# Reading a minibinder's interface with ribosomal protein uL23

The target is large ribosomal subunit protein uL23: MKPLHEILKRPLVTEKTVQQEGEAQVVAFEVKREANKVEIKKAVEQAFEVKVKNVNTVLVAGKVKRLGRTYGKRSNWKKAYVTLAEGSSIDLFGV

The starting binder has 69 residues: PSPEELIREIRSLLDRMNPEQREDGIYIVSIHMWIFEMFARQKGLPPTPRVIAHILRATKRVLRRLLNQ

Computed backbone of the complex, before any changes:
């Protein structure tokens, strides 16, 4: 299918993903705007060898940023909240 | 294997990849390291060689699958 880097752009550090999910692990990513939930699910499952229960996406408005001597508005971008299946976790932290 | 040995194996796997695979491989290494740092901070896991080796073994396993696609 599509390469992982064309679907998942970067992991996001949020207090929600590390603090508030006590039962199932939720991990947030910046994803390509055109990526759909199925593509995102498969990409995460391949990258981390996990099973994904659910993907929620949100379109986030781009912010005005200083670009050297000028200002530019960044493009809108898509955030994905990926919920791992119960009993599944990112193996990176295994005991 | 020691963390140093695992790092050498990971580098070898990346070197065997074509450019498109290598972009994904480098991405996987980066996100595994980033997520480890995030999770370690939250859970208080010390960065011992044993913990580091565990993560590197998982990274190596995923890279091996990518290379074989």
């Amino acid at each position: 299918m599509k390469p992982l880097h064309e679907i998942l752009k970067r992991p996001l550090v949020t207090e929600k993903t590390v603090q508030q999910e006590g039962e199932a692990q939720v991990v947030a990513f910046e994803v390509k705007r055109e990526a759909n939930k199925v593509e995102i699910k498969k990409a995460v499952e391949q990258a981390f060898e996990v099973k994904v229960k659910n993907v929620n996406t949100v379109l986030v408005a781009g912010k005005v940023k200083r670009l050297g001597r000028t200002y530019g508005k960044r493009s809108n971008w898509k955030k994905a909240y990926v919920t791992l299946a119960e009993g599944s976790s990112i193996d990176l932290f295994g005991v | 294997p020691s963390p140093e040995e695992l790092i050498r194996e990971i580098r070898s796997l990346l070197d065997r990849m074509n450019p498109e695979q290598r972009e994904d491989g480098i991405y996987i290494v980066s996100i595994h390291m980033w997520i480890f740092e995030m999770f370690a901070r939250q859970k208080g896991l010390p960065p011992t060689p044993r913990v580091i080796a565990h993560i590197l073994r998982a990274t190596k396993r995923v890279l091996r699958r990518l290379l074989n696609q």

The binder's second helix lies across a largely hydrophobic site, running from target P3, L4 and H5, past L8, P11 and F48, to a loop bearing I90, L92 and F93. Its third helix meets that loop and target E49.

All structures here come from a model, and their binding effects are predicted rather than measured. Substitutions are always in the binder, and each mutant is compared with the parent sequence, the best design so far.

## 1. Q42→M/V62→R

Does Q42→M/V62→R make the binder stick better? No, predicted binding worsens, and the parent sequence stays. Binder Q42, in helix 2, rests against target V18, and V62, in helix 3, against target E49. Arginine might seem a natural partner for glutamate, but the mutant cannot be placed reliably, so no new contacts explain the loss.

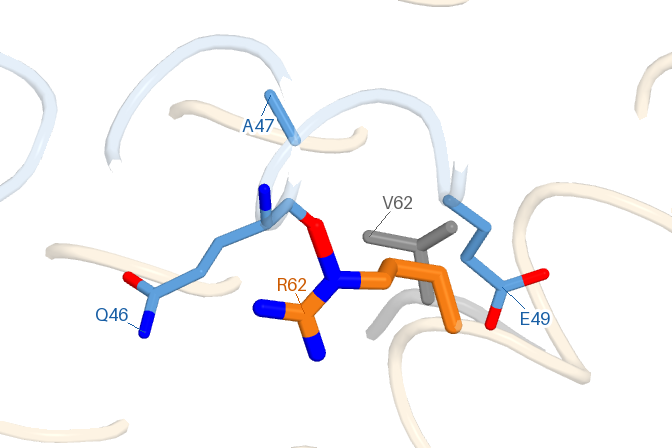
V62→R, with the old side chain gray, the new one orange, and target Q46, A47 and E49 blue. Throughout, dashed lines are the polar contacts of just the one model drawn; the text follows the consensus of the predictions, so the two can differ.

## 2. D24→L/Q42→L

Does D24→L/Q42→L weaken the interaction? No, the modelled interaction is essentially unaffected, and neither substitution is kept. In helix 2, L24 still touches target L4 but lacks aspartate's hydrogen bonds to target L4 and H5. Position 42 shifts from target V18 to V13. Either those bonds contribute little or the new packing compensates.

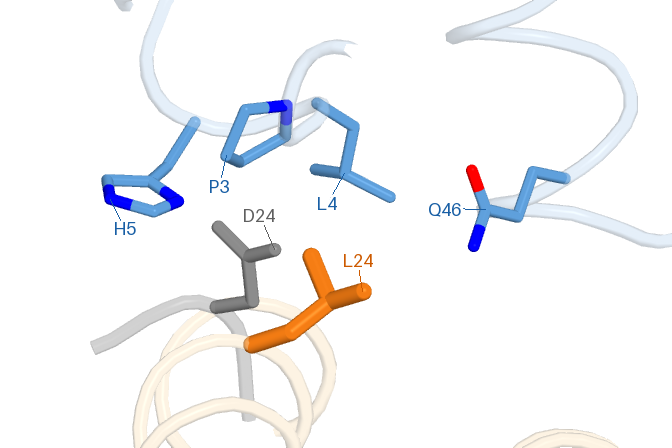
D24→L beside target P3, L4 and H5.

## 3. F36→I/V62→R

True or false: F36→I/V62→R costs some binding? True, the prediction shows a loss, and the mutant is dropped. Binder F36, in helix 2, originally meets target F93, but the mutant's placement is uncertain. The recurrence of V62→R suggests that arginine fits poorly there, though losing the aromatic ring may also matter.

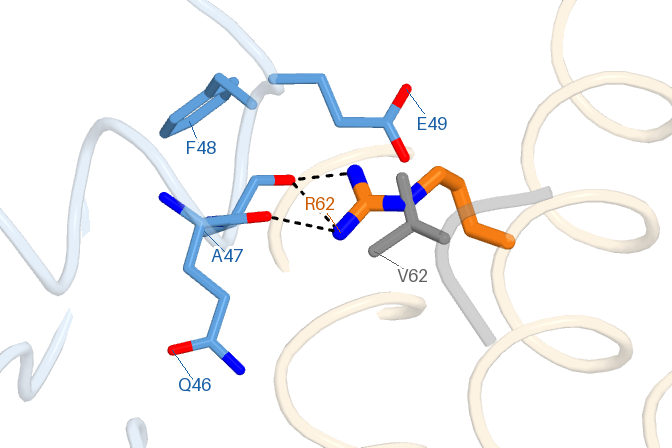
V62→R near target Q46, A47, F48 and E49.

## 4. I35→V/F39→Q

Does I35→V/F39→Q improve the binder's grip? No, computed binding stays roughly where it was, so the parent sequence stands. In helix 2, V35 keeps target F48 and L92 while exchanging I90 for P11. Q39 still touches target F93, and its amide adds hydrogen bonds to the backbone of I90 and L92. Binder H54 loses its bond to target G94, so gains and losses may cancel.

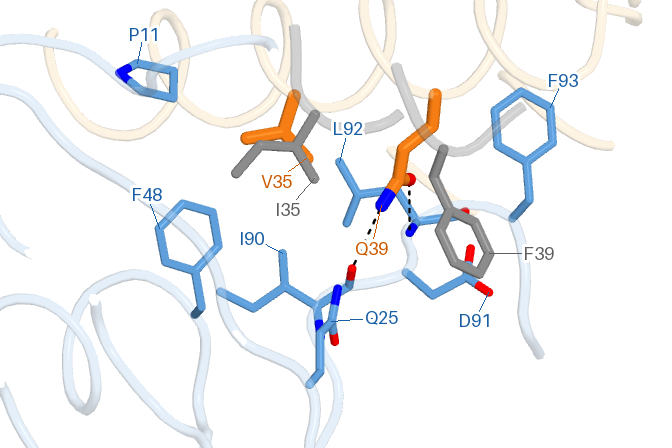
I35→V/F39→Q among target P11, F48, I90, L92 and F93.

## 5. I31→M/H32→Y

Does I31→M/H32→Y weaken the interaction? Yes, it is predicted to, and the pair is discarded. Midway along helix 2, the original residues both touch target F48, and H32 hydrogen-bonds to the backbone of target A47. Tyrosine may be too long to preserve that bond, but no dependable structure emerges to separate the two effects.

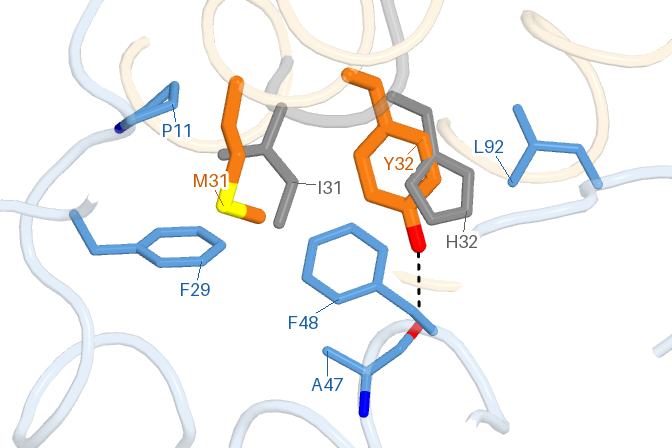
I31→M/H32→Y facing target P11, F29, A47, F48 and L92.

## 6. F39→I/V62→A

True or false: F39→I/V62→A gives up some binding? True, predicted binding falls, and the parent sequence remains. Both side chains shrink, which could thin the packing of helix 2 against target F93 and of helix 3 against target E49. The mutant's own contacts are too uncertain to confirm this.

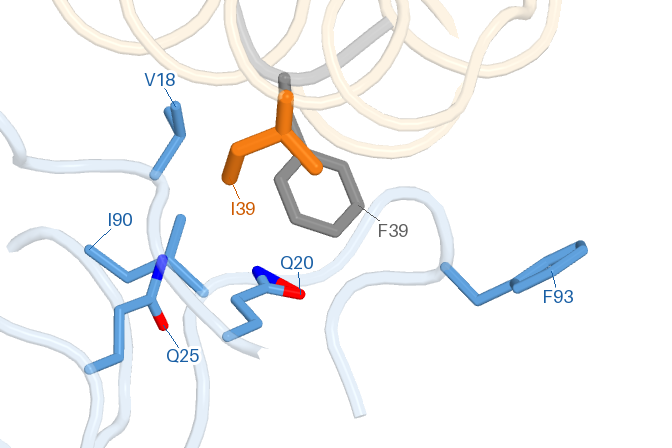
F39→I near target V18, Q25, I90 and F93.

## 7. W34→D/L45→I

Does W34→D/L45→I make the binder stick better? Yes, modelled binding improves, and this becomes the parent sequence. In helix 2, W34 lies against target R10 and P11, whereas D34 retains only P11. An acid may suit the neighbourhood of the positive R10, although no salt bridge appears. In the binder's loop, I45 reaches target F93, where leucine has no consistent partner, and binder A40 joins it. Either substitution could be responsible.

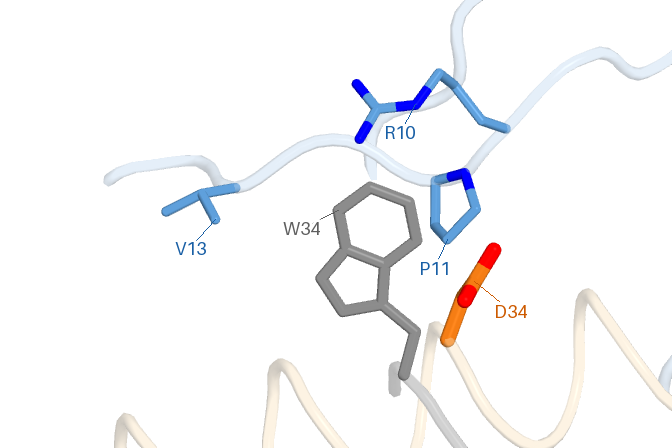
W34→D beside target R10, P11 and V13.

## 8. I31→V/R61→V

Does I31→V/R61→V loosen the interaction? Yes, the computed interaction weakens, and the mutant is set aside. Binder I31 now nestles among target L8, P11, F29 and F48, while R61, in helix 3, forms a salt bridge with target E49. Valine offers less reach and no charge, both plausible costs, but the mutant's position is unresolved.

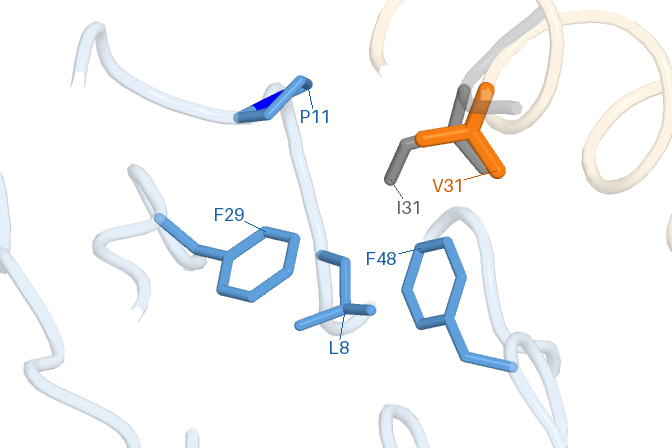
I31→V among target L8, P11, F29 and F48.

## 9. E20→V/Y27→L

True or false: E20→V/Y27→L costs some binding? False, the predicted gain is large, and both substitutions carry forward. Early in helix 2, V20 settles against target P3, which glutamate only grazes. L27 gives up tyrosine's hydrogen bonds to the backbone of target L8 and K9 and lies against L4, H5 and L8. Compact nonpolar side chains seem to suit this end of the site, though a new salt bridge between binder K43 and target D91 may contribute.

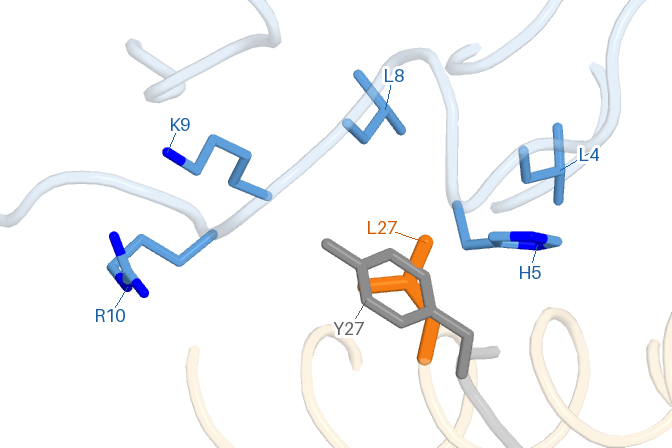
Y27→L beside target L4, H5, L8 and K9.

## 10. I28→F/H32→I

Does I28→F/H32→I strengthen binding? No, predicted binding is far worse, and neither substitution stays. In helix 2, phenylalanine may crowd the spot where I28 meets target L4, and isoleucine's side chain cannot replace the hydrogen bond from H32 to target A47. Without a trustworthy placement, both remain inferences.

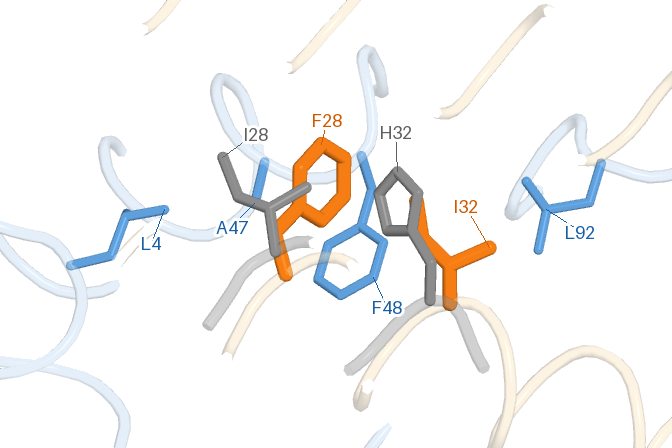
I28→F/H32→I facing target L4, A47, F48 and L92.

## 11. I31→M/F39→Q

Does I31→M/F39→Q weaken the interaction? No, the modelled interaction tightens, giving a new parent sequence. Where I31 touches target P11 and F48, the longer, flexible methionine also reaches L8 and F29. Q39 exchanges phenylalanine's packing against target I90 for hydrogen bonds to the backbone of I90 and L92, plus contact with F93. Binder K43 loses its salt bridge.

Both substitutions appear earlier without a gain. Their partners there, H32→Y and I35→V, may mask a benefit, or the changed parent sequence may matter.

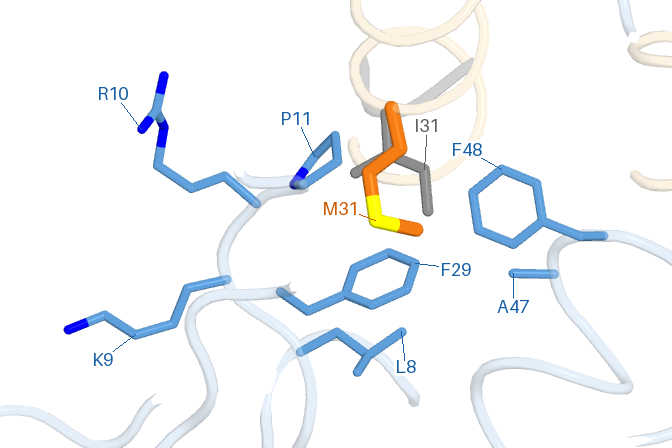
I31→M among target L8, P11, F29 and F48.

## 12. D24→V/H32→A

True or false: D24→V/H32→A sacrifices binding? True, the computed loss is large, and the parent sequence holds. Neither new side chain can hydrogen-bond, as D24 does with target L4 and H5, and H32 with target A47. The mutant has no reliable bound arrangement, but the earlier tolerance of D24→L points tentatively to position 32.

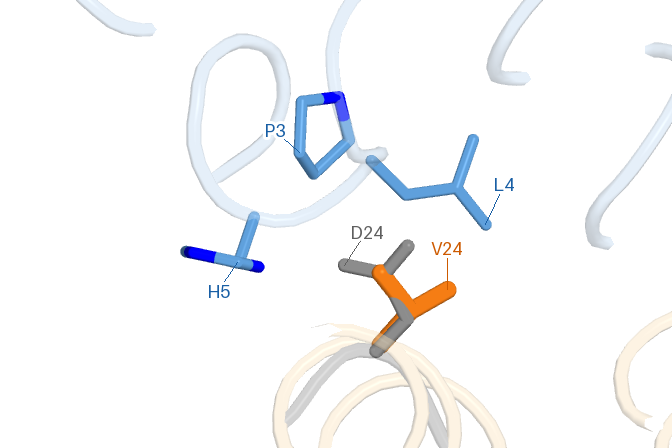
D24→V, laid onto the parent sequence's pose, beside target P3, L4 and H5.

## 13. H32→L/R41→W

Does H32→L/R41→W help the binder stick? No, predicted binding drops sharply, and the mutant is rejected. L32 keeps histidine's contact with target F48 but loses the bond to A47, suggesting that packing alone is insufficient. Later in helix 2, R41 only brushes target V13, and W41 finds no lasting partner. Binder H54 and R61 also lose packing against target V95 and E49, respectively.

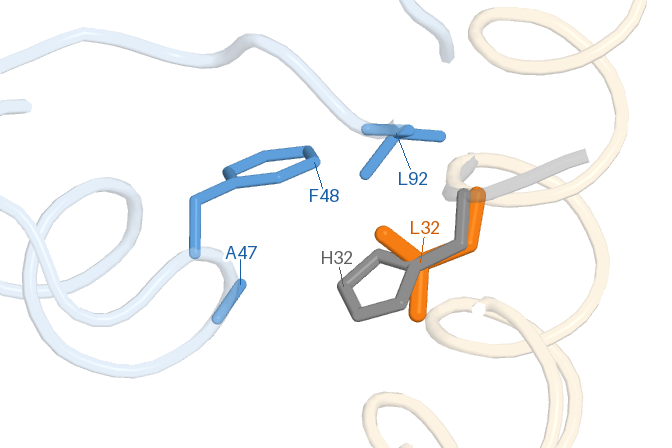
H32→L beside target A47, F48 and L92.

## 14. V51→S/I55→M

Does V51→S/I55→M weaken the interaction? No, it is predicted to tighten, and both substitutions join the parent sequence. These helix 3 positions keep their partners, target F93 and L92 respectively. Nearby, binder Q39 gains a hydrogen bond to the backbone of target F93, and binder H54 gains one to that of target D91. Small serine and pliable methionine may let the target loop settle more favorably, despite some packing lost elsewhere.

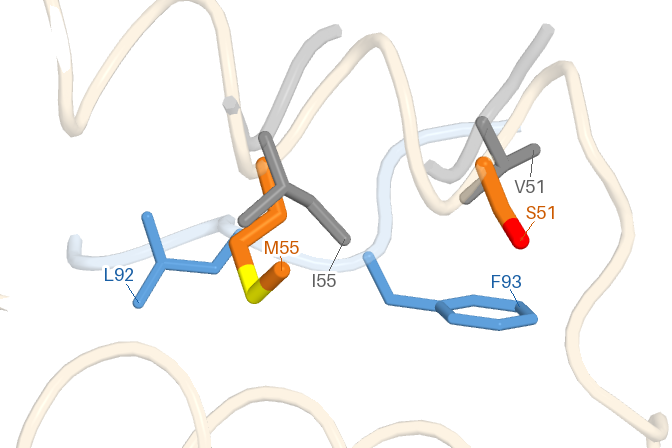
V51→S/I55→M against target L92 and F93.

## 15. D24→N/H32→L

True or false: D24→N/H32→L costs some binding? True, modelled binding falls steeply, and the pair is not kept. N24 preserves most of aspartate's contacts, except the bond to target L4's backbone, while binder L27 slips off target L8. L32 still meets target F48 and L92 but again lacks the bond to A47, which is the likeliest cause.

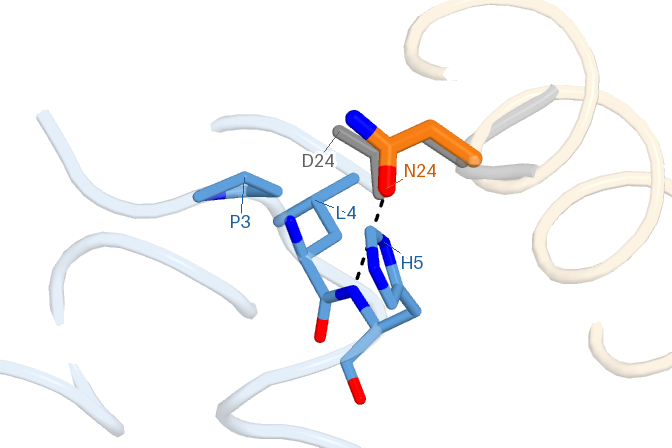
D24→N beside target P3, L4 and H5.

## 16. I45→F/P46→S

Does I45→F/P46→S make the binder stick better? No, predicted binding is about the same, so the parent sequence stays. In the binder's loop, F45 keeps target F93 and adds V95, while position 46 only skims F93 as either proline or serine. Extra bulk at this edge apparently buys little.

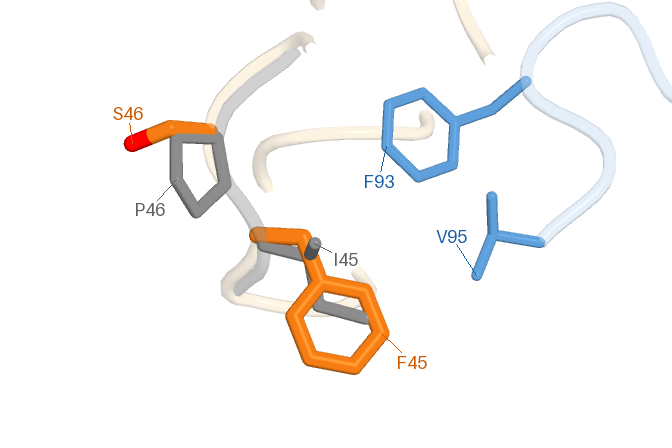
I45→F/P46→S near target F93 and V95.

## 17. R61→H/R65→I

Does R61→H/R65→I weaken the interaction? No, the computed interaction is essentially unchanged, and the parent sequence is retained. Helix 3 loses its salt bridges to target E49, which H61 hardly reaches and I65 simply leans against. Those bridges may be worth little, or new contacts from binder I28 to target A47 and binder K43 to target V95 may offset them.

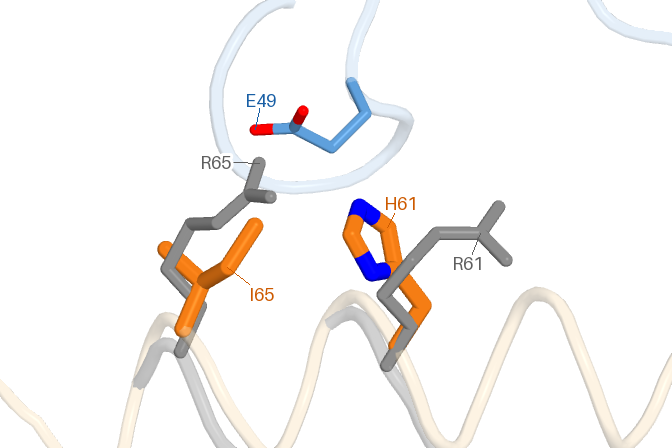
R61→H/R65→I beside target E49.

## What uL23 asks of a binder

The best design overall is mutant 14: PSPEELIREIRSLLDRMNPVQREDGILIVSMHMDIFEMQARQKGIPPTPRSIAHMLRATKRVLRRLLNQ

It carries E20→V/Y27→L/I31→M/W34→D/F39→Q/L45→I/V51→S/I55→M and is predicted to bind far better than the start, with a confidently modelled interface.

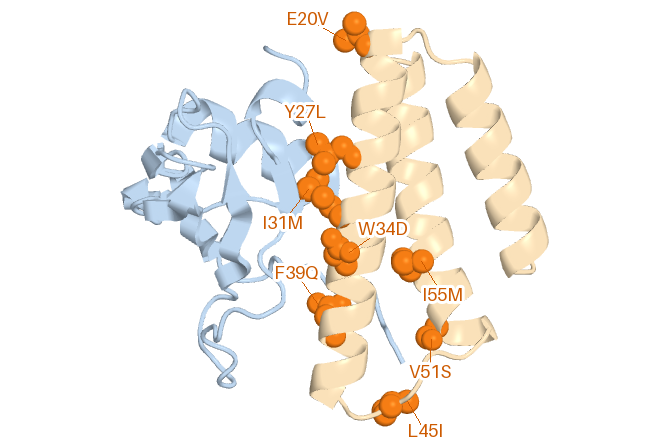
The final complex, with the target pale blue, the binder pale orange, and side chains that differ from the start as orange spheres.

Because substitutions come in pairs, individual preferences are inferences. The predictions favor a nonpolar face on helix 2, with V20 and L27 against the target's P3–L8 stretch, and M31 and I35 around target P11 and F48. Aspartate is acceptable beside that face at position 34. Around target L92 and F93, they favor packing from binder F36, I45 and M55, a small S51, and polar Q39 and H54 to bond with the target loop's backbone.

Most consistently, they favor keeping binder H32, which both packs against target F48 and hydrogen-bonds to the backbone of target A47. Every mutant replacing it fares worse. More tentatively, they argue against shortening binder position 31 or replacing V62 with arginine or alanine, while the salt bridges to target E49 appear replaceable.